Side-chain replacements in a nanobody designed against a Mailhella phage tail assembly protein

The target is a phage tail assembly protein from Mailhella.

Target sequence: MNDVTPVTVTLNYPVQFGDELVTELKFTRRVRFSDMVDASAGALSMGDMARIIGRLTGQDRQVIMRLEGDDIARVMEAATPFLGSGRTTGE

Starting nanobody, numbered sequentially along the chain: QVQLQESGGGLVQAGGSLRLSCTASGRTSGITTVGWFRQAPGKDREFVAAIYLRGNTPDNAGSVKGRFTISRDNAKNTVYLQMNSLKPEDTAVYYCAALVRTGSSVFDLELYWGQGTQVTVSS

Computed backbone of the complex, before any changes:
Amino acid sequence: MNDVTPVTVTLNYPVQFGDELVTELKFTRRVRFSDMVDASAGALSMGDMARIIGRLTGQDRQVIMRLEGDDIARVMEAATPFLGSGRTTGE
Amino acid sequence: QVQLQESGGGLVQAGGSLRLSCTASGRTSGITTVGWFRQAPGKDREFVAAIYLRGNTPDNAGSVKGRFTISRDNAKNTVYLQMNSLKPEDTAVYYCAALVRTGSSVFDLELYWGQGTQVTVSS
Repeated sequence: MNDVTPVTVTLNYPVQFGDELVTELKFTRRVRFSDMVDASAGALSMGDMARIIGRLTGQDRQVIMRLEGDDIARVMEAATPFLGSGRTTGE
Repeated sequence: QVQLQESGGGLVQAGGSLRLSCTASGRTSGITTVGWFRQAPGKDREFVAAIYLRGNTPDNAGSVKGRFTISRDNAKNTVYLQMNSLKPEDTAVYYCAALVRTGSSVFDLELYWGQGTQVTVSS
């Protein structure tokens, strides 16, 4: 049962990836520990974030790495609810 | 600032059991998740199991579901991976990892890794 509300970010600057023009990113699930499988030790890098956001949106990490202009900030802001830890009640 | 020490690895016959332990020390109050990854020679690292410390909620990879159980002992800052019905394909170095929240921003996260413990399952 899916009980998370998807969030769609329509890109101001669509990203060409292969033969596909990616015009939106859709977040459908929260992050899981398994999404960290290839992350570096220490603070998560921008590359780590691109892989994680790619998994959450079903896009290749290169799509995330090629975001332009204000889409970078817009996508990172939209990702925030989906990157939270397992929080307790009351939040 | 978090150190992770794995123990409990070794050699076991197929069908046997092992229990891995991961003990955290240092600034452990920020740990939100502890789990296990494994890497066999020549293969990519893969997720095995995790426990989210809020609520003690386990999460297991499909390949080990029903055979491995993750649990924790808060009093000892220790997470356990009980591995039952072991198969030769479970042979790998098992790494403990911990996710630590370091601040109030969603991006204030750090990942710590243990040194690994070898598990070898003979047929």

All structures here are predicted, and the binding outcomes are computed from their interfaces rather than measured.

With the starting nanobody as the reference, mutant 1 combines p.Phe107Ile, p.Glu110Leu and p.Leu111Asn in CDR3. Phe107 rests against target Met49 and Met76, Glu110 against target Gly42 and Ala43, and Leu111 against target Phe33 and Ala39. The result is a predicted loss. Leu110 keeps its neighbours, but Ile107 makes no lasting contact, and Asn111 retains only a backbone hydrogen bond to target Gly42. Lost hydrophobic packing probably outweighs the new hydrogen bonds that form elsewhere.

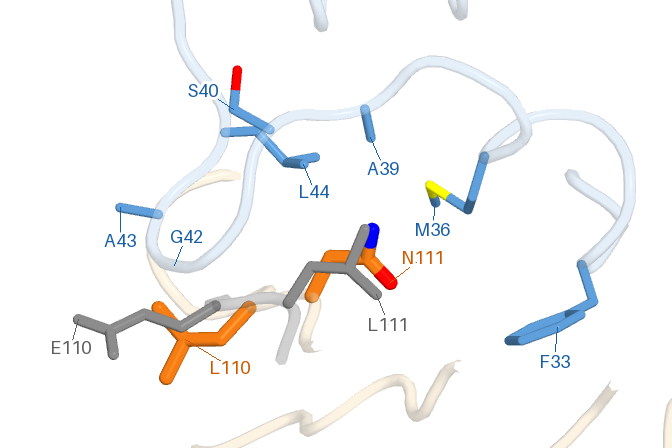
Replacements p.Leu111Asn and p.Glu110Leu, with old side chains gray, new ones orange and target residues, including Phe33, Ala39 and Gly42, blue. Only one of the repeated predictions is pictured each time, with dashes for its possible hydrogen bonds; a bond that most other predictions lack is treated as absent in the text.

Mutant 2 carries p.Gly35Asn in CDR1, where the glycine only grazes target Phe33. The replacement is predicted to be severely damaging. No reliable binding pose emerges, possibly because there is little room for a side chain beside the target's ring.

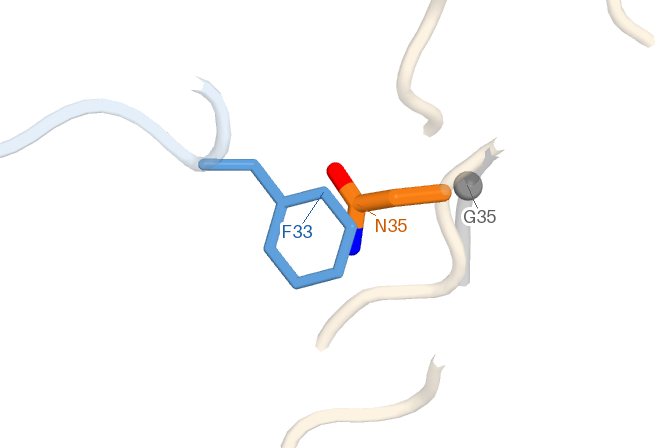
Replacement p.Gly35Asn, overlaid on the reference pose beside target Phe33.

Mutant 3, p.Gly35Trp, puts a large aromatic group at the same site bordering target Phe33. By the model, it is far less likely to bind. The nanobody again cannot be placed with confidence. Similar results for an amide and an aromatic ring suggest that space matters more here than polarity.

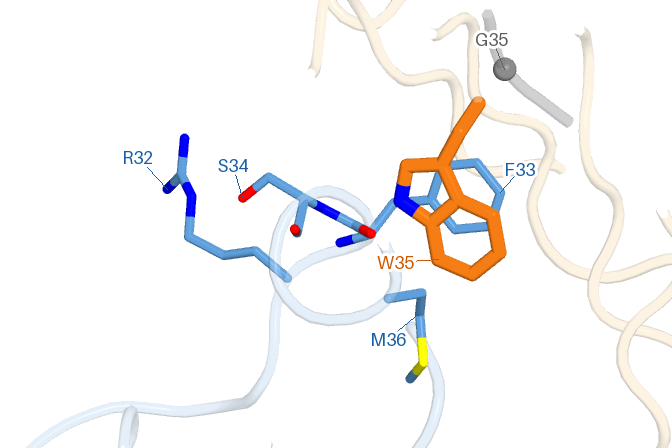
Replacement p.Gly35Trp, overlaid on the reference pose near target Arg32, Phe33, Ser34 and Met36.

Mutant 4 joins p.Thr33Ser, p.Gly35Arg, p.Phe107Met and p.Leu111Tyr. Binder Thr33, Gly35 and Leu111 border target Phe33, while Phe107 meets target Met49 and Met76. Predicted affinity decreases sharply, and the pose is uncertain. Filling position 35 could be sufficient cause, although its effect is not isolated.

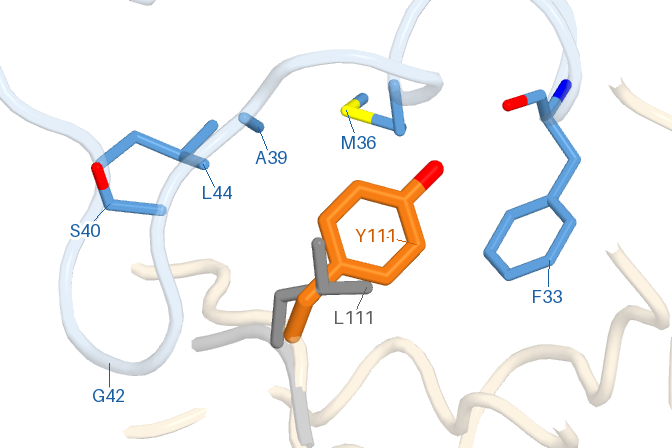
Replacement p.Leu111Tyr, superimposed on the reference pose with target Phe33, Met36 and Ala39.

Mutant 5 introduces p.Leu99Glu in CDR3, where the leucine lightly brushes target Phe33 and Met36. The modelled interaction gets stronger, and this mutant becomes the reference. Glu99 lies against target Phe33, binder Leu111 trades target Phe33 for Met36, and binder Trp113 hydrogen-bonds to the backbone of target Ala39. Glu99 forms no salt bridge and some packing is lost elsewhere, so the contacts do not clearly explain the gain.

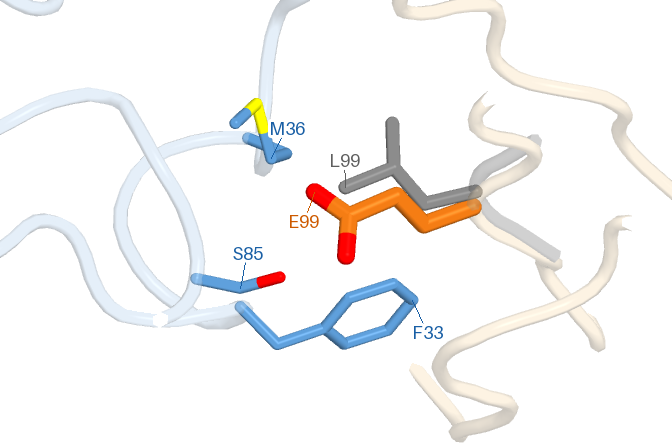
Replacement p.Leu99Glu with target Phe33, Met36 and Ser85.

Mutant 6 adds p.Ala50Ile in CDR2 and p.Ser104Tyr and p.Ser105Arg in CDR3. Ala50 touches target Phe33, whereas neither serine has a steady partner. The combination is predicted to be damaging. Ile50 still meets target Phe33 and Tyr104 reaches target Thr80, which Arg105 skims, but the pose shifts and binder Phe37 leaves target Met36. Extra bulk at position 50 may displace the nanobody.

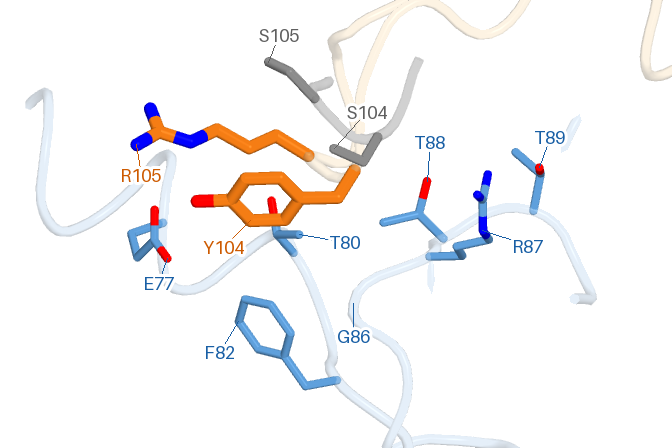
Replacements p.Ser104Tyr and p.Ser105Arg near target Glu77, Thr80 and Arg87.

In mutant 7, p.Val34Gln changes a CDR1 residue in marginal contact with target Phe33. The replacement is predicted to be tolerated, and the reference stays. Gln34 is just as peripheral, which probably explains why added polarity matters little.

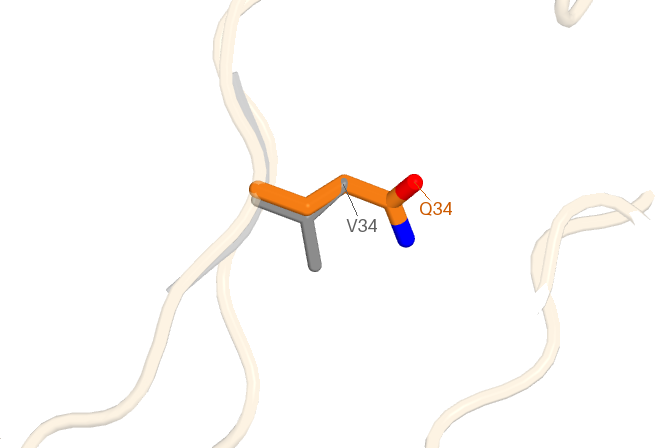
Replacement p.Val34Gln, with no target residue near enough to draw.

Mutant 8 combines p.Val34Pro, p.Ser105Tyr and p.Leu111Asp. Val34 grazes target Phe33, Ser105 lacks a stable contact, and Leu111 sits against target Met36 and Ala39. A large predicted loss follows, with no dependable pose. Aspartate would bring charge into a nonpolar patch and proline could distort the backbone, but these effects cannot be separated.

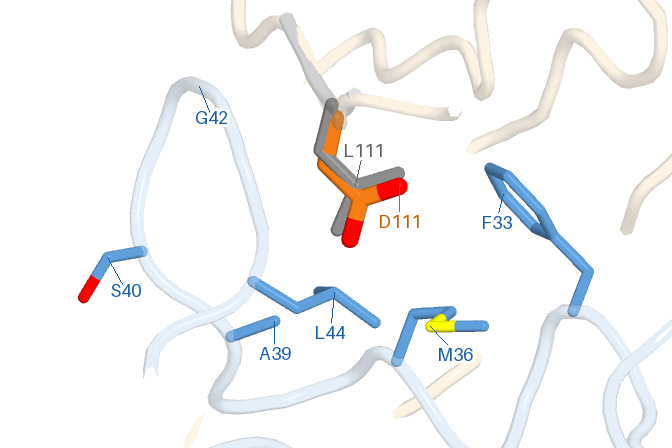
Replacement p.Leu111Asp, overlaid on the reference pose with target Phe33, Met36 and Ala39.

Mutant 9, p.Arg54Tyr, replaces a CDR2 arginine close to the similarly charged target Arg87. Predicted affinity is essentially unchanged, and the replacement is not kept. Tyr54 lies along target Thr89 and Gly90. These belong to the target's terminal loop, where solvent exposure may blunt both repulsion and packing.

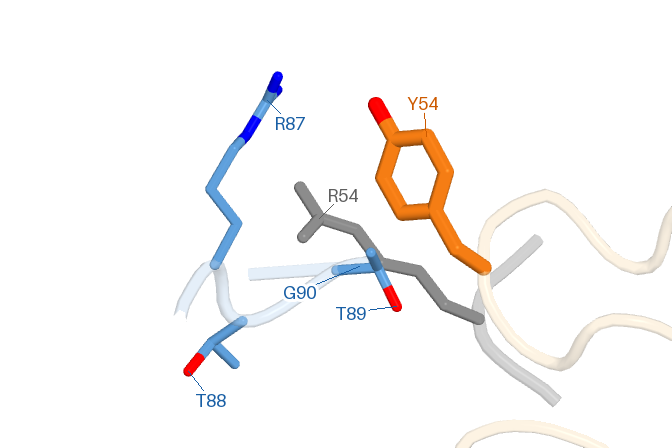
Replacement p.Arg54Tyr beside target Arg87, Thr89 and Gly90.

Mutant 10 carries p.Ser104Tyr alone, at a serine with no consistent target contact. The modelled interaction holds level, and the reference is retained. Tyr104 merely brushes target Thr88. The loss in mutant 6 therefore probably involves binder Ile50, Arg105 or the combination.

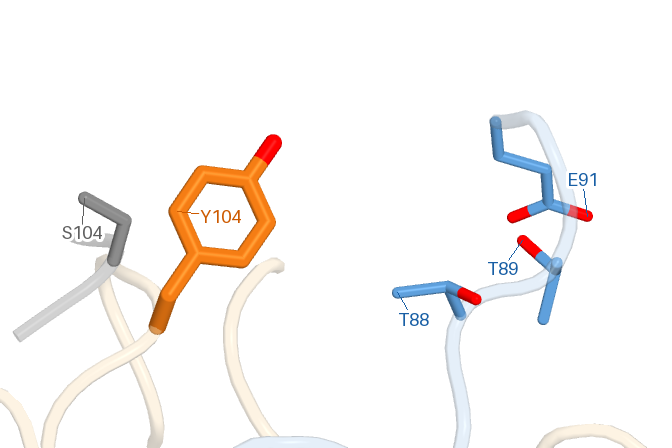
Replacement p.Ser104Tyr near target Thr88, Thr89 and Glu91.

Mutant 11 brings p.Glu99Tyr, p.Leu109Trp and p.Leu111Phe into CDR3. Glu99 contacts target Phe33, Leu109 target Leu44, and Leu111 target Met36 and Ala39. Predicted affinity increases greatly, making this the new reference. Tyr99 spans target Val31, Phe33 and Met36 and hydrogen-bonds to the backbone of target Leu83. Trp109 covers target Leu44, Leu83 and Gly84, with a backbone hydrogen bond to Leu44. Phe111 adds target Phe33 to the leucine's contacts. The larger rings probably fill this hydrophobic surface more completely, although the gain belongs to the three together.

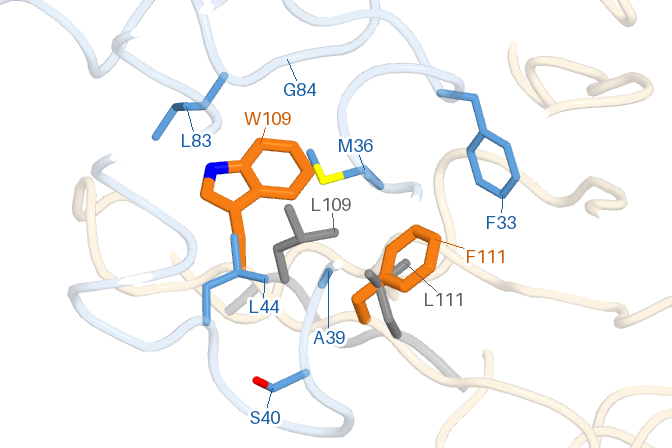
Replacements p.Leu111Phe and p.Leu109Trp among target Phe33, Met36, Leu44 and Leu83.

Mutant 12, p.Tyr99Ile, exchanges the tyrosine that links target Val31, Phe33 and Met36 with the Leu83 backbone. The modelled interaction gets much weaker. Ile99 keeps target Phe33 and Met36 but loses Val31 and the hydrogen bond, suggesting that hydrophobicity cannot substitute for tyrosine's reach and hydroxyl group.

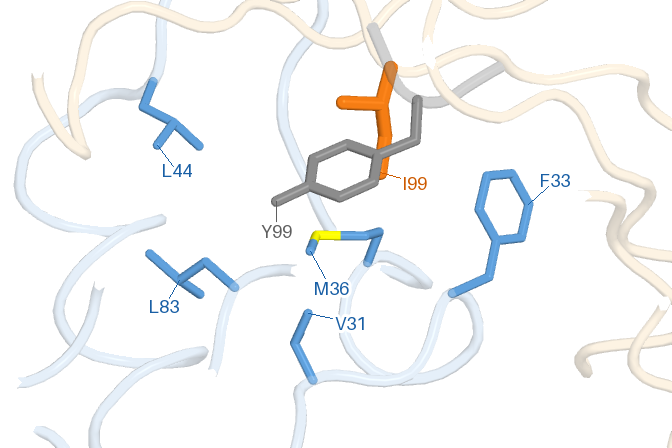
Replacement p.Tyr99Ile with target Val31, Phe33, Met36 and Leu83.

Mutant 13 applies p.Tyr99Arg to the same tyrosine, with the same target partners. This gives a predicted loss, smaller than with isoleucine. Arg99 touches target Met36 and bonds to the Leu83 backbone but misses Val31 and Phe33, while binder Trp109 loses its bond to target Leu44. A long hydrogen-bond donor appears to do only part of tyrosine's job.

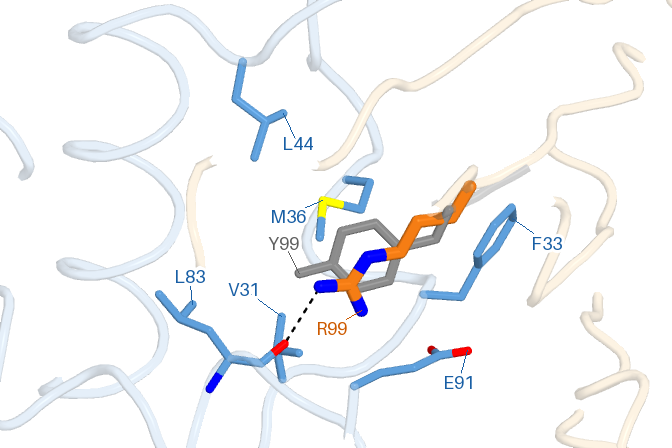
Replacement p.Tyr99Arg amid target Val31, Phe33, Met36 and Leu83.

Mutant 14 comprises p.Gly35Leu, p.Asp59Glu, p.Tyr99Asn and p.Phe111Leu. Gly35 borders target Phe33, Tyr99 and Phe111 press against target Phe33 and Met36, and Asp59 has no steady contact in this reference. The set is predicted to be highly damaging and yields no trustworthy pose. Crowding at position 35 and removal of the rings are both plausible causes.

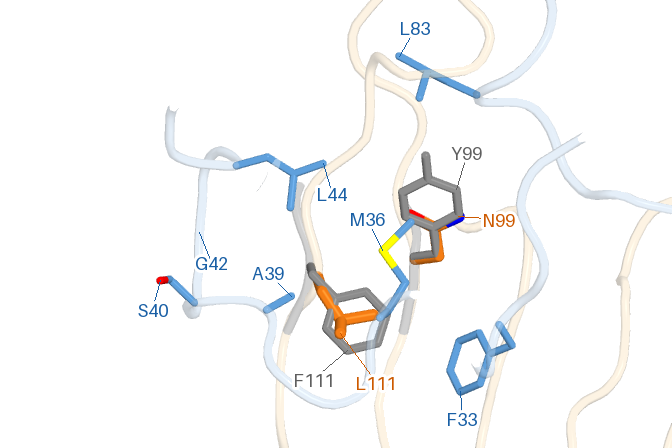
Replacements p.Phe111Leu and p.Tyr99Asn, superimposed on the reference pose with target Phe33, Met36 and Leu83.

In mutant 15, p.Phe111Gln alters the residue lying against target Phe33, Met36 and Ala39. Binding is much less likely, by the model. Gln111 preserves the contact with target Ala39 and the backbone bond to Gly42, but loses Phe33 and Met36. This single replacement points to nonpolar packing as a major contribution of position 111.

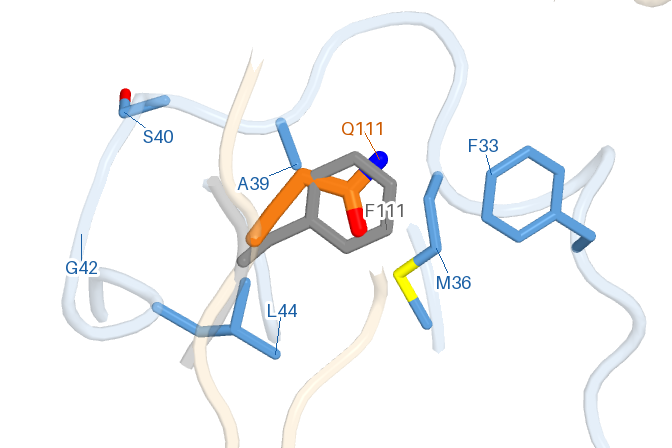
Replacement p.Phe111Gln with target Phe33, Met36, Ala39 and Gly42.

Mutant 16 combines p.Thr33Asn, p.Tyr52Arg, p.Ala97Pro and p.Tyr112Ile. Binder Thr33 and Ala97 touch target Phe33, Tyr52 hydrogen-bonds to its backbone, and Tyr112 meets target Gly42. The predicted loss is large, and the pose is unresolved. Disturbing several neighbours of target Phe33 may dismantle its pocket, though no single replacement can be blamed.

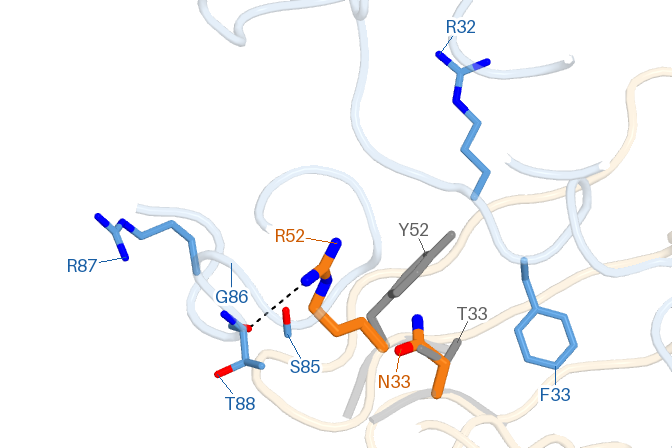
Replacements p.Tyr52Arg and p.Thr33Asn, overlaid on the reference pose near target Arg32, Phe33 and Arg87.

Mutant 17 carries p.Val34Gln, p.Asp59Glu, p.Arg101Gln and p.Val106Gln. Val34 skims target Phe33, Asp59 and Arg101 lack steady partners, and Val106 rests on target Met76, Thr80 and Leu83. The combination is predicted to be advantageous and becomes the reference. Gln106 gives up target Leu83 but keeps Met76 and Thr80, adding a hydrogen bond to the threonine. The other new residues make marginal contact at most. The added bond is a plausible source of the gain, but no mutant isolates it.

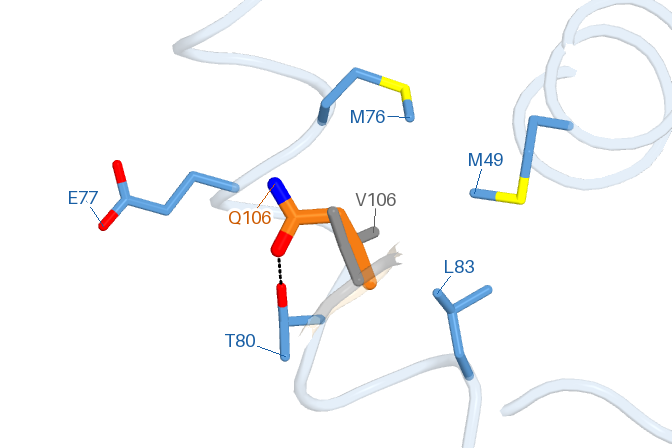
Replacement p.Val106Gln beside target Met76, Thr80 and Leu83.

Mutant 17 is the best design overall, with a confidently modelled interface and a large predicted gain over the starting nanobody. Relative to that sequence, it carries p.Val34Gln, p.Asp59Glu, p.Leu99Tyr, p.Arg101Gln, p.Val106Gln, p.Leu109Trp and p.Leu111Phe.

Final sequence: QVQLQESGGGLVQAGGSLRLSCTASGRTSGITTQGWFRQAPGKDREFVAAIYLRGNTPENAGSVKGRFTISRDNAKNTVYLQMNSLKPEDTAVYYCAAYVQTGSSQFDWEFYWGQGTQVTVSS

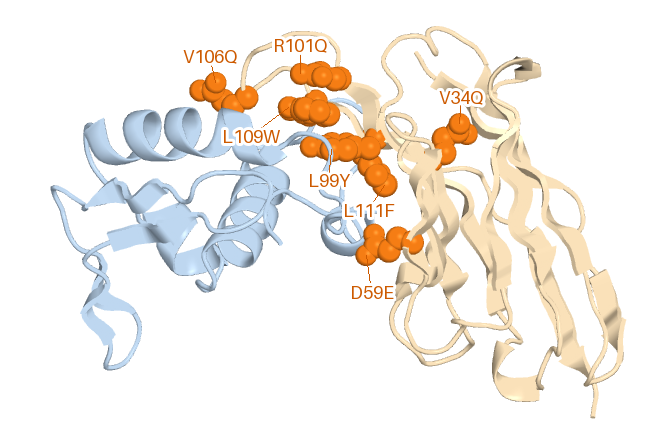
The final complex, with the target pale blue, the nanobody pale orange and side chains that differ from the start as orange spheres.

The predictions favor a binder that encloses target Phe33 and covers the hydrophobic surface formed by target Met36, Leu44 and Leu83. Binder Thr33, Ala50 and Ala97 provide small side chains around target Phe33, framework Phe37 and Phe47 provide aromatic walls, and Tyr52 bonds to its backbone. In CDR3, the preferred combination is tyrosine at 99 for both packing and hydrogen bonding, tryptophan at 109 and phenylalanine at 111, with backbone bonds to target Gly42 and Leu44. Glutamine at 106 may help by pairing with target Thr80.

The predictions disfavor aliphatic or charged substitutes for binder Tyr99, polar residues at 111 and wholesale changes around target Phe33. They also favor keeping glycine at binder position 35, since every mutant with a side chain there lacks a reliable pose. Single replacements at the peripheral binder positions 34, 54 and 104 leave predicted affinity about where it is.